# Fitting a nanobody to a diacylglycerol O-acyltransferase

The surface this nanobody covers combines a helix of mixed polar and nonpolar residues, hydrophobic side chains on neighbouring strands, and an aromatic stretch near the end of the chain. It belongs to a diacylglycerol O-acyltransferase from rosids.

Target sequence: MGVKADVRKESGDEPLSPMARLFHQPDSNIFIIVMIGLTTKIDSQVIKASLVRTLLRHPRFSSLQVVDETVEGGMKWVPTGVDLDNHVIVPKLEPNNIIDSTTDKIVEDYISNLSKSTIEMSIPMWDLHLLNIKTSYAEAVGVFRLHHSLGNGTSLMSLLLAWYS

Starting nanobody: QVQLQESGGGLVQAGGSLRLSCAASGSIFDIDLMGWYRQAPGKQRELLASITSVGSTNYADSVKDRFTISRDNAKNTVYLQINSLKPEDTAVYYCNSKRYFFLFPGAEYWGQGTQVTVSS

Structure prediction before any mutation:
């Protein structure tokens, strides 16, 4: 019979840092939203392929955050398979009969509604919304949302730089 | 850098078939999208088929019932099976690769092309 210590030594089940646990408290339960303007329309199948090579190489984006009942207030990262159909969202955005820059407002309203919602802890706590609608500033808009426990501004920049190379 | 080498072109009679190959330097898992294009004299280069690093495929309507794209990870090679060939399929066929940086289009590379000539 394997003990928990042996499982932890051989698996990716590591405790959340104290800072990461803080972001699960009610007053600090924050999602980061990054809006990305693109010069071309987005093919979701191509983006899913790119995410396998890039984002999913980072363990936090392919792990669950699970309560550790052996430690009061404890949480741990548990590696999981990622179903990208649950993470790459391609919403159907239908322009109303409103003309001109109404597409900018459609995007703004989408992001505003997204900022009021959460991601279930039953999947890795991030998603990517591909808004294939031309705006005044972009041919398409990517909206990357992640729970703050997965990273901050500095760690996101480091991640992007690693993918560039 | 990615280097692409096409092969398998040639002269074929109408109704015939060819299998084009595109060998890539390095692992094709590092290339997010591989595609086949063709260009006939005096015409614009057109996309025929593409395949992602995870196997999802896409086809131009003009060829979707006659052409099949596939990949062989062990050989770092992408294939285009071209069936029921017609004289209007005569063109230079090019392999293309694209790599993405997260959501952003990155490097794009082209092969030198392989000639397909279909005689009646």
């Amino acid at each position: 019979m394997g003990v928990k210590a042996d499982v932890r030594k051989e698996s990716g089940d590591e405790p959340l840092s104290p800072m990461a646990r803080l972001f699960h408290q009610p007053d600090s339960n924050i999602f980061i939203i990054v809006m990305i303007g693109l010069t071309t329309k987005i093919d979701s199948q191509v983006i899913k392929a790119s995410l396998v090579r890039t984002l999913l190489r980072h363990p936090r984006f392919s792990s669950l955050q699970v309560v550790d009942e052996t430690v009061e207030g404890g949480m741990k990262w548990v590696p999981t398979g990622v179903d990208l159909d649950n993470h790459v969202i391609v919403p159907k955005l239908e322009p109303n009969n409103i003309i001109d820059s109404t597409t900018d407002k459609i995007v703004e309203d989408y992001i505003s509604n997204l900022s009021k919602s959460t991601i279930e802890m039953s999947i890795p706590m991030w998603d990517l919304h591909l808004l294939n609608i031309k705006t005044s500033y972009a041919e398409a808009v990517g909206v990357f949302r992640l729970h703050h426990s997965l990273g901050n501004g500095t760690s996101l920049m480091s991640l992007l730089l690693a993918w560039y190379s | 850098q990615v280097q692409l080498q096409e092969s398998g072109g040639g002269l074929v009679q109408a109704g015939g078939s060819l299998r084009l190959s595109c060998a890539a330097s390095g692992s094709i898992f590092d290339i997010d999208l591989m595609g086949w294009y063709r260009q006939a004299p005096g015409k614009q280069r057109e996309l025929l088929a593409s395949i992602t690093s995870v196997g999802s495929t896409n086809y131009a309507d003009s060829v979707k019932d006659r052409f099949t794209i596939s990949r062989d990870n062990a050989k770092n090679t992408v294939y285009l099976q071209i069936n029921s060939l017609k004289p209007e399929d005569t063109a230079v066929y090019y392999c293309n690769s694209k790599r993405y940086f997260f959501l952003f289009p990155g490097a794009e590379y082209w092969g030198q092309g392989t000639q397909v000539t279909v005689s009646s």

Every structure and binding outcome here is computed rather than measured. Residues are numbered sequentially along each chain, without an antibody scheme. Each round makes replacements in the parent, the best design so far.

## The edges of the site

Round 1 makes N58->K in the binder's CDR2 loop and G106->L in CDR3. Neither original residue steadily touches the target. Is the pair harmful or helpful?

Result: Helpful, the prediction suggests, and this variant becomes the parent. K58 forms a salt bridge with target D43, while L106 only grazes target Y164. Binder T52 also gains contact with target Q45, and binder Y100 with target I47. The charge pairing is a plausible cause, but neither replacement is tested alone.

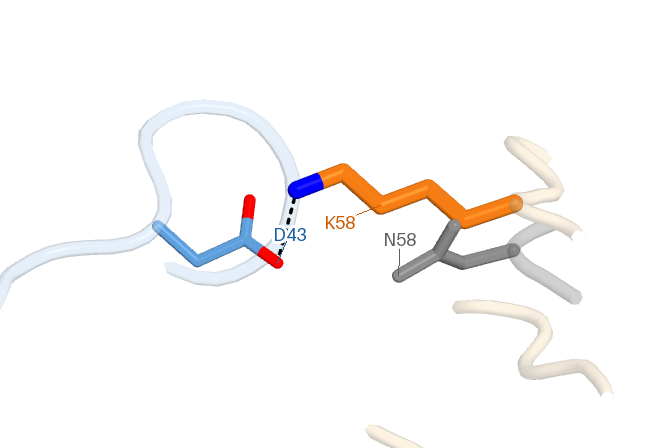
N58->K beside target D43, with the old side chain gray, the new one orange and the target residue blue. Each close-up shows one of several predicted models, with close polar atoms joined by dashes; only those that persist from model to model count as bonds in the text.

## CDR3 and the residues along the target helix

Round 2 makes F101->I in CDR3, where the phenylalanine rests against target L160, W163 and Y164. Does this give better predicted affinity than the parent has?

Result: No, predicted affinity is poorer, and F101 stays. Isoleucine keeps target W163 and Y164 but loses L160, which binder F102 picks up. The smaller, branched side chain probably covers this patch less well than a ring.

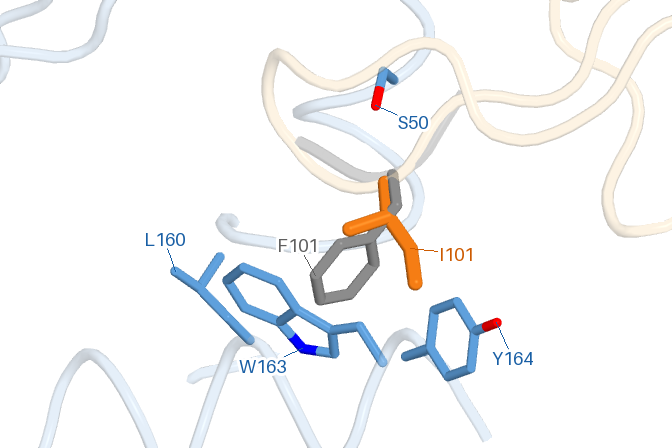
F101->I with target S50, L160, W163 and Y164.

Round 3 pairs S53->T in CDR2 with F104->Y in CDR3. The serine brushes target A49, and the phenylalanine lies on target I36 and L38. Does the pair undermine what the parent does well?

Result: Yes, predicted binding suffers badly, and both replacements are dropped. The variant cannot be placed reliably on the target. A hydroxyl among nonpolar residues could be costly, as could a branched side chain near the helix, but their effects cannot be separated.

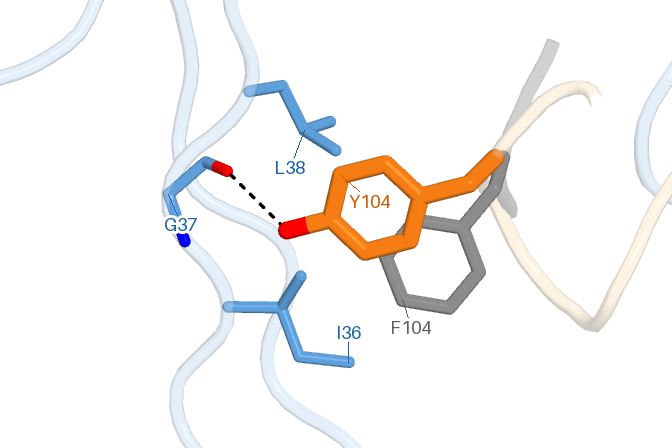
F104->Y with target I36, G37 and L38.

Round 4 combines D32->N in CDR1 with F102->Y in CDR3. The aspartate touches target S50 and forms a salt bridge with target R53. The phenylalanine sits against target L51 and F144, and its backbone hydrogen-bonds to S50. With these replacements, would modelled binding get stronger?

Result: No, it is predicted to weaken greatly, so the parent stands. No dependable pose emerges. Losing the charge, burying a hydroxyl, or both may be responsible.

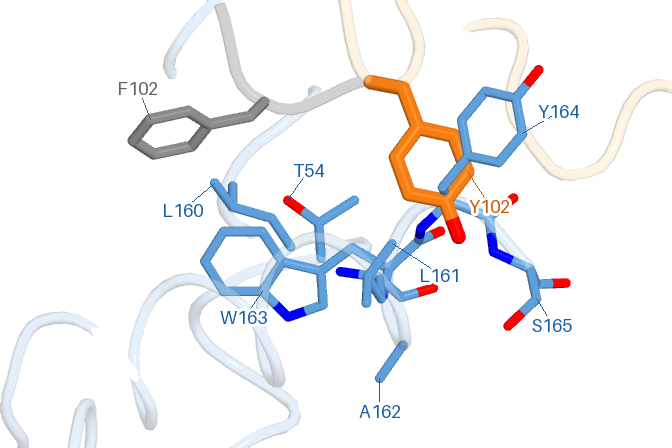
F102->Y, laid onto the parent's pose, with target T54 and L160 through S165.

Round 5 makes D32->G alone, removing the side chain that meets target S50 and R53. What happens to predicted affinity?

Result: Predicted affinity falls, and D32 is kept. Glycine makes only faint contact with target R53, although binder S53 gains a hydrogen bond to that arginine. Binder T52 loses target Q45 and V46, and binder Y100 loses target I47. The salt bridge therefore seems to help seat the other loops along the helix.

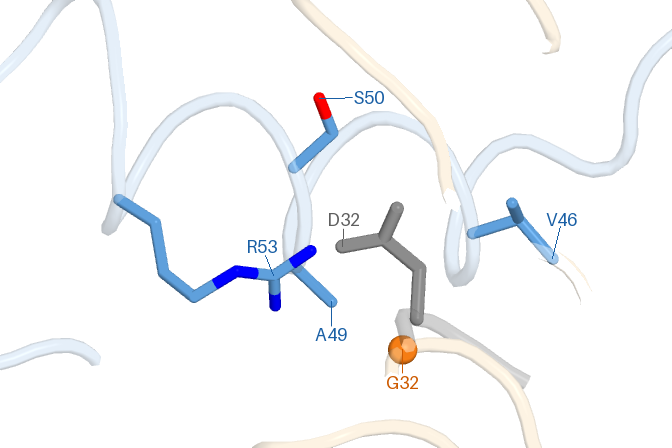
D32->G with target V46, A49, S50 and R53.

Round 6 makes Y100->F and F104->W in CDR3. The tyrosine contacts target V46 and I47, with a backbone hydrogen bond to target R53, while F104 covers target I36 and L38. What happens to binding when the nanobody carries both?

Result: Computed binding probably deteriorates sharply, and the parent is unchanged. F100 keeps V46 and the backbone bond but loses I47. W104 keeps only I36, and binder F102 gains target L160. Thinner packing may contribute, though this round cannot assign the loss to either replacement.

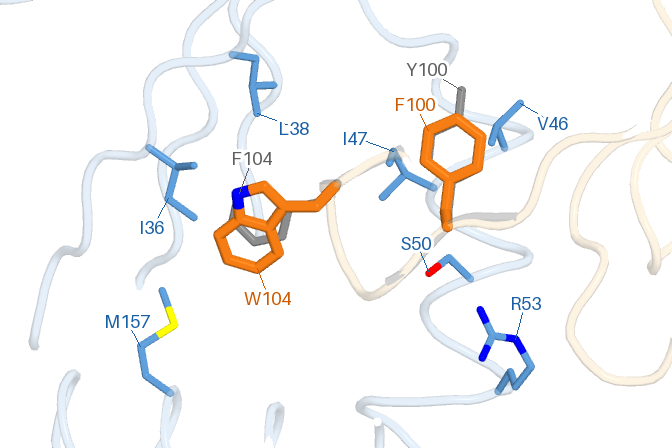
Y100->F and F104->W with target I36, L38, V46, I47, S50, R53 and M157.

Round 7 joins F102->Y to L103->H in CDR3. F102 meets target S50, L51 and F144, and the leucine nestles among target I36, L38, I47 and L128. Is this combination harmful or helpful?

Result: Very harmful, by the prediction, and it is discarded. The binder finds no convincing position. Both replacements bring polar groups to nonpolar surroundings, where they would probably shed water without finding hydrogen-bond partners.

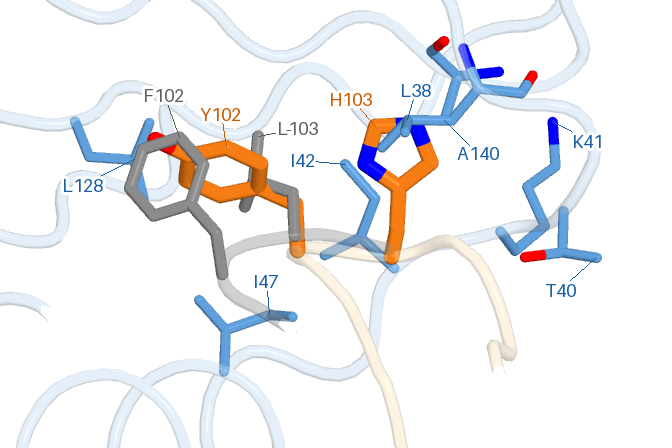
F102->Y and L103->H, laid onto the parent's pose, near target L38, I42, I47 and L128.

Round 8 makes S53->G in CDR2, removing a side chain that lightly touches target A49. Does this give better modelled affinity than the parent has?

Result: No, modelled affinity is poorer, and serine stays. Glycine has no steady target contact. So small a contact change hardly explains the result, though glycine may make the loop more flexible.

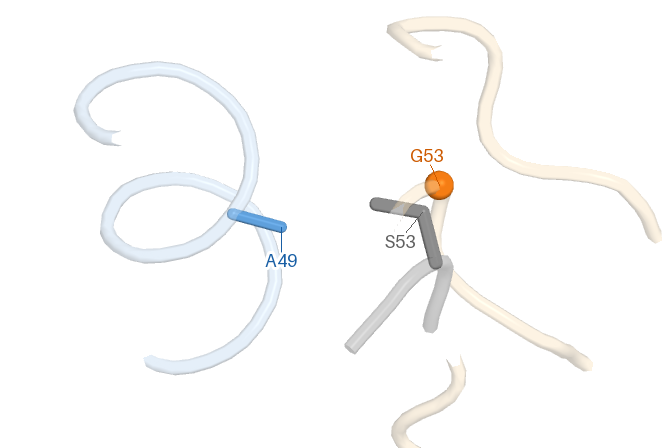
S53->G beside target A49.

## CDR3 over the target strands

Round 9 makes L103->Q alone, at the position surrounded by target I36, L38, I47 and L128. Does it undermine the parent's predicted hold?

Result: Yes, predicted binding is severely undermined, and L103 remains. No trustworthy pose is found. This time the loss belongs to a single replacement, and a polar amide is probably a poor match for this cluster of hydrocarbon side chains.

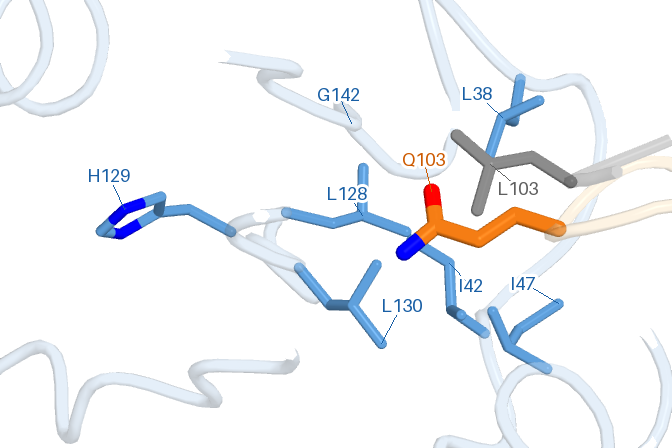
L103->Q, laid onto the parent's pose, near target L38, I47, L128 and L130.

Round 10 pairs F102->Y with L103->V. The original ring lies against target L51 and F144, and the leucine against target I36, L38, I47 and L128. Would computed binding get stronger with this pair?

Result: No, it is expected to weaken greatly, and the parent carries on. The variant's placement is uncertain. Valine is nonpolar but may be too short. Every variant containing F102->Y has fared very poorly, which casts suspicion on the hydroxyl, yet each also carries another replacement.

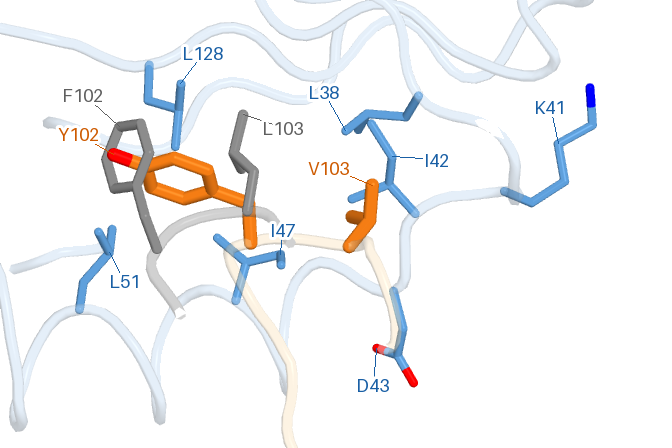
F102->Y and L103->V, laid onto the parent's pose, near target L38, I47, L51 and L128.

Round 11 makes F104->W alone, enlarging the ring that lies on target I36 and L38. What happens to predicted affinity?

Result: Predicted affinity holds about steady, and the parent keeps F104. Tryptophan reaches both target residues, although binder F101 loses target L160. The site apparently has room for a larger ring. This suggests that the loss in round 6 comes from Y100->F or from combining the two replacements.

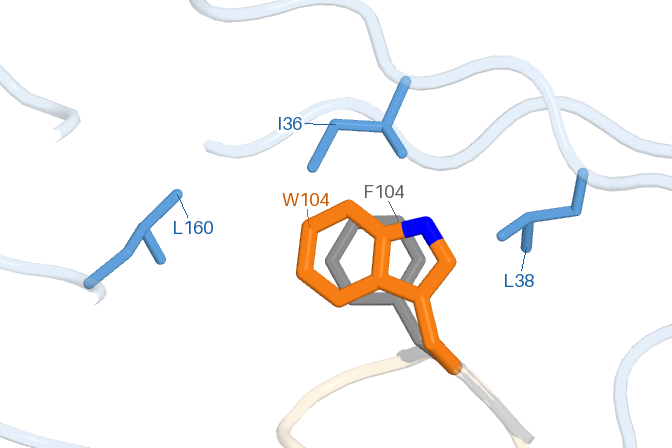
F104->W with target I36, L38 and L160.

Round 12 makes F104->L, putting an aliphatic side chain in place of the ring on target I36 and L38. How does modelled binding respond?

Result: Modelled binding probably deteriorates, so F104 stays. Leucine only skims I36 and loses L38. Binder Y100 trades target I47 for I42, while binder D30 and T52 lose target R53 and Q45, respectively. Since phenylalanine and tryptophan both serve, this position seems to need a broad, largely nonpolar face.

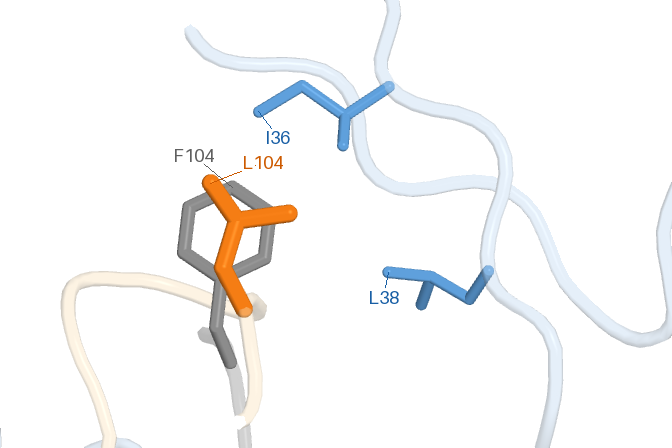
F104->L with target I36 and L38.

## Around the target helix

Round 13 combines L33->T in CDR1 with Y100->L in CDR3. Both original residues lean on target V46, and the tyrosine also meets target I47 and bonds through its backbone to target R53. Is the pair harmful or helpful?

Result: Very harmful to predicted binding, and neither replacement is kept. There is no reliable pose to inspect. Shrinking both side chains may leave target V46 poorly covered, but their separate costs are unknown.

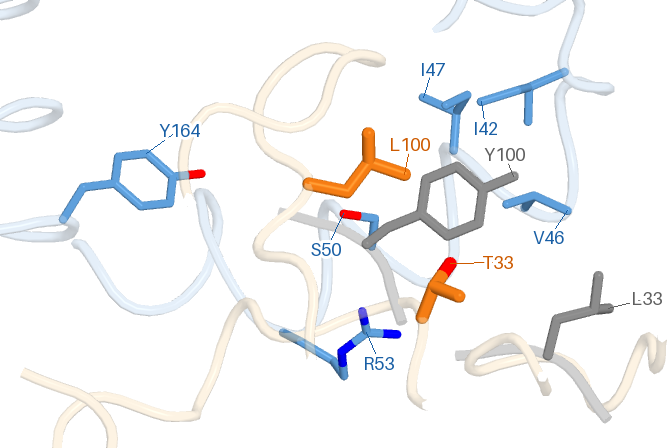
Y100->L and L33->T with target I42, V46, I47, S50, R53 and Y164.

Round 14 makes V54->L in CDR2, where valine rests on target A49. Does this give better computed affinity than the parent has?

Result: Yes, computed affinity is better, and this variant becomes the parent. Leucine keeps A49 and extends to target K48 and V52. The wider packing probably outweighs the loss of binder D30's contact with target R53 and of binder S56's hydrogen bond to target Q45.

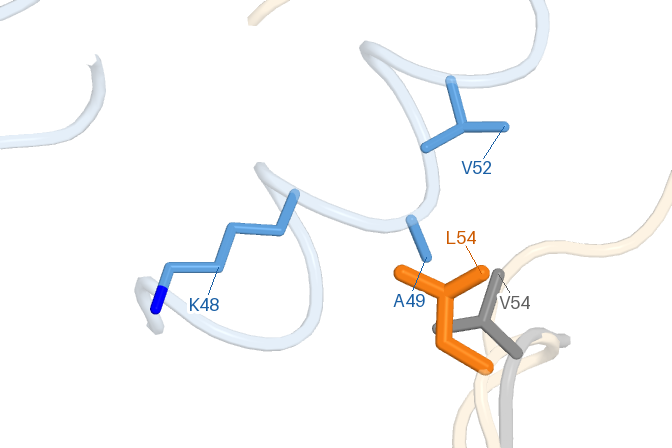
V54->L with target K48, A49 and V52.

Round 15 makes D32->Y and L106->T. The aspartate touches target S50 and pairs with target R53, while the leucine just reaches target Y164. Do these replacements undermine the new parent?

Result: Yes, predicted binding drops steeply, and both are rejected. The binder has no well-defined placement. Trading the salt bridge for a bulky neutral ring is the likelier cause, given round 5, but L106->T may contribute.

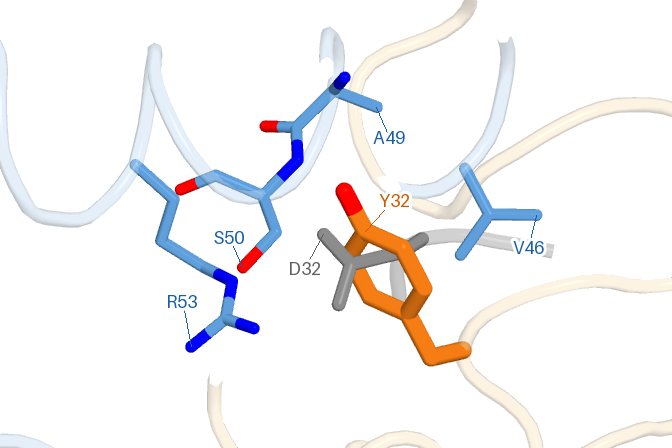
D32->Y with target V46, A49, S50 and R53.

Round 16 makes S56->E in CDR2, where serine lies against target Q45. If the binder carried it, would predicted binding get stronger?

Result: No, predicted binding stays about the same, and serine is retained. Glutamate also contacts Q45, and its charge apparently finds no partner that adds anything.

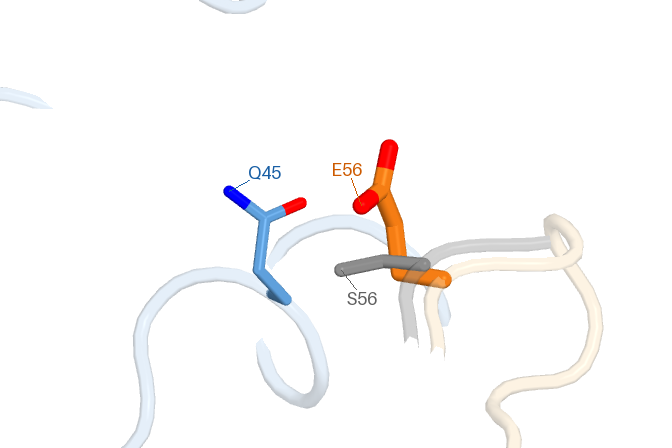
S56->E beside target Q45.

## The whole interface

The best design is the one from round 14, carrying N58->K, G106->L and V54->L. Its predicted binding is far better than that of the starting nanobody, although confidence in the modelled interface is moderate.

Final sequence: QVQLQESGGGLVQAGGSLRLSCAASGSIFDIDLMGWYRQAPGKQRELLASITSLGSTKYADSVKDRFTISRDNAKNTVYLQINSLKPEDTAVYYCNSKRYFFLFPLAEYWGQGTQVTVSS

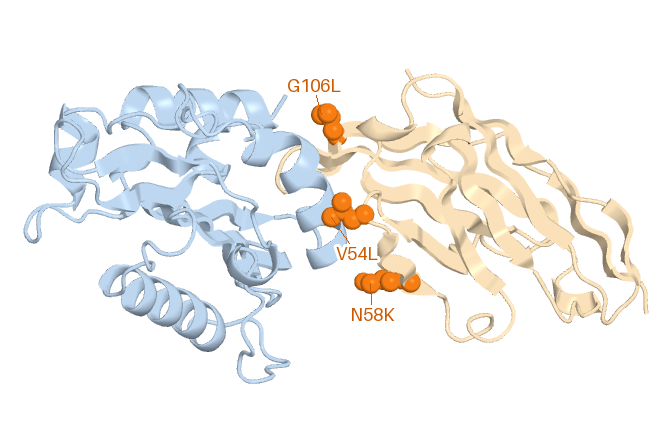
The final complex, with the target pale blue, the binder pale orange and the side chains that differ from the start as orange spheres.

The predictions favor a hydrophobic CDR3 at the centre of the interface. Binder F101 lays a ring on target W163 and Y164, and binder F102 reaches target I36, L51, F144 and W163. Binder L103 fits among target I36, L38, I47 and L128, while position 104 covers I36 and L38 with phenylalanine or tryptophan.

Along the helix, they favor an acidic binder residue at 32 facing target R53, binder L33 and Y100 over target V46, and leucine at binder position 54, long enough to reach target K48 and V52. Binder K58 pairs with target D43, though its benefit is seen only together with L106.

They disfavor glycine at binder positions 32 and 53, smaller aliphatic side chains at 101 and 104, and a polar side chain at 103. Tyrosine at 102 or 104 and replacements of Y100 also look risky, on the weaker evidence of paired changes.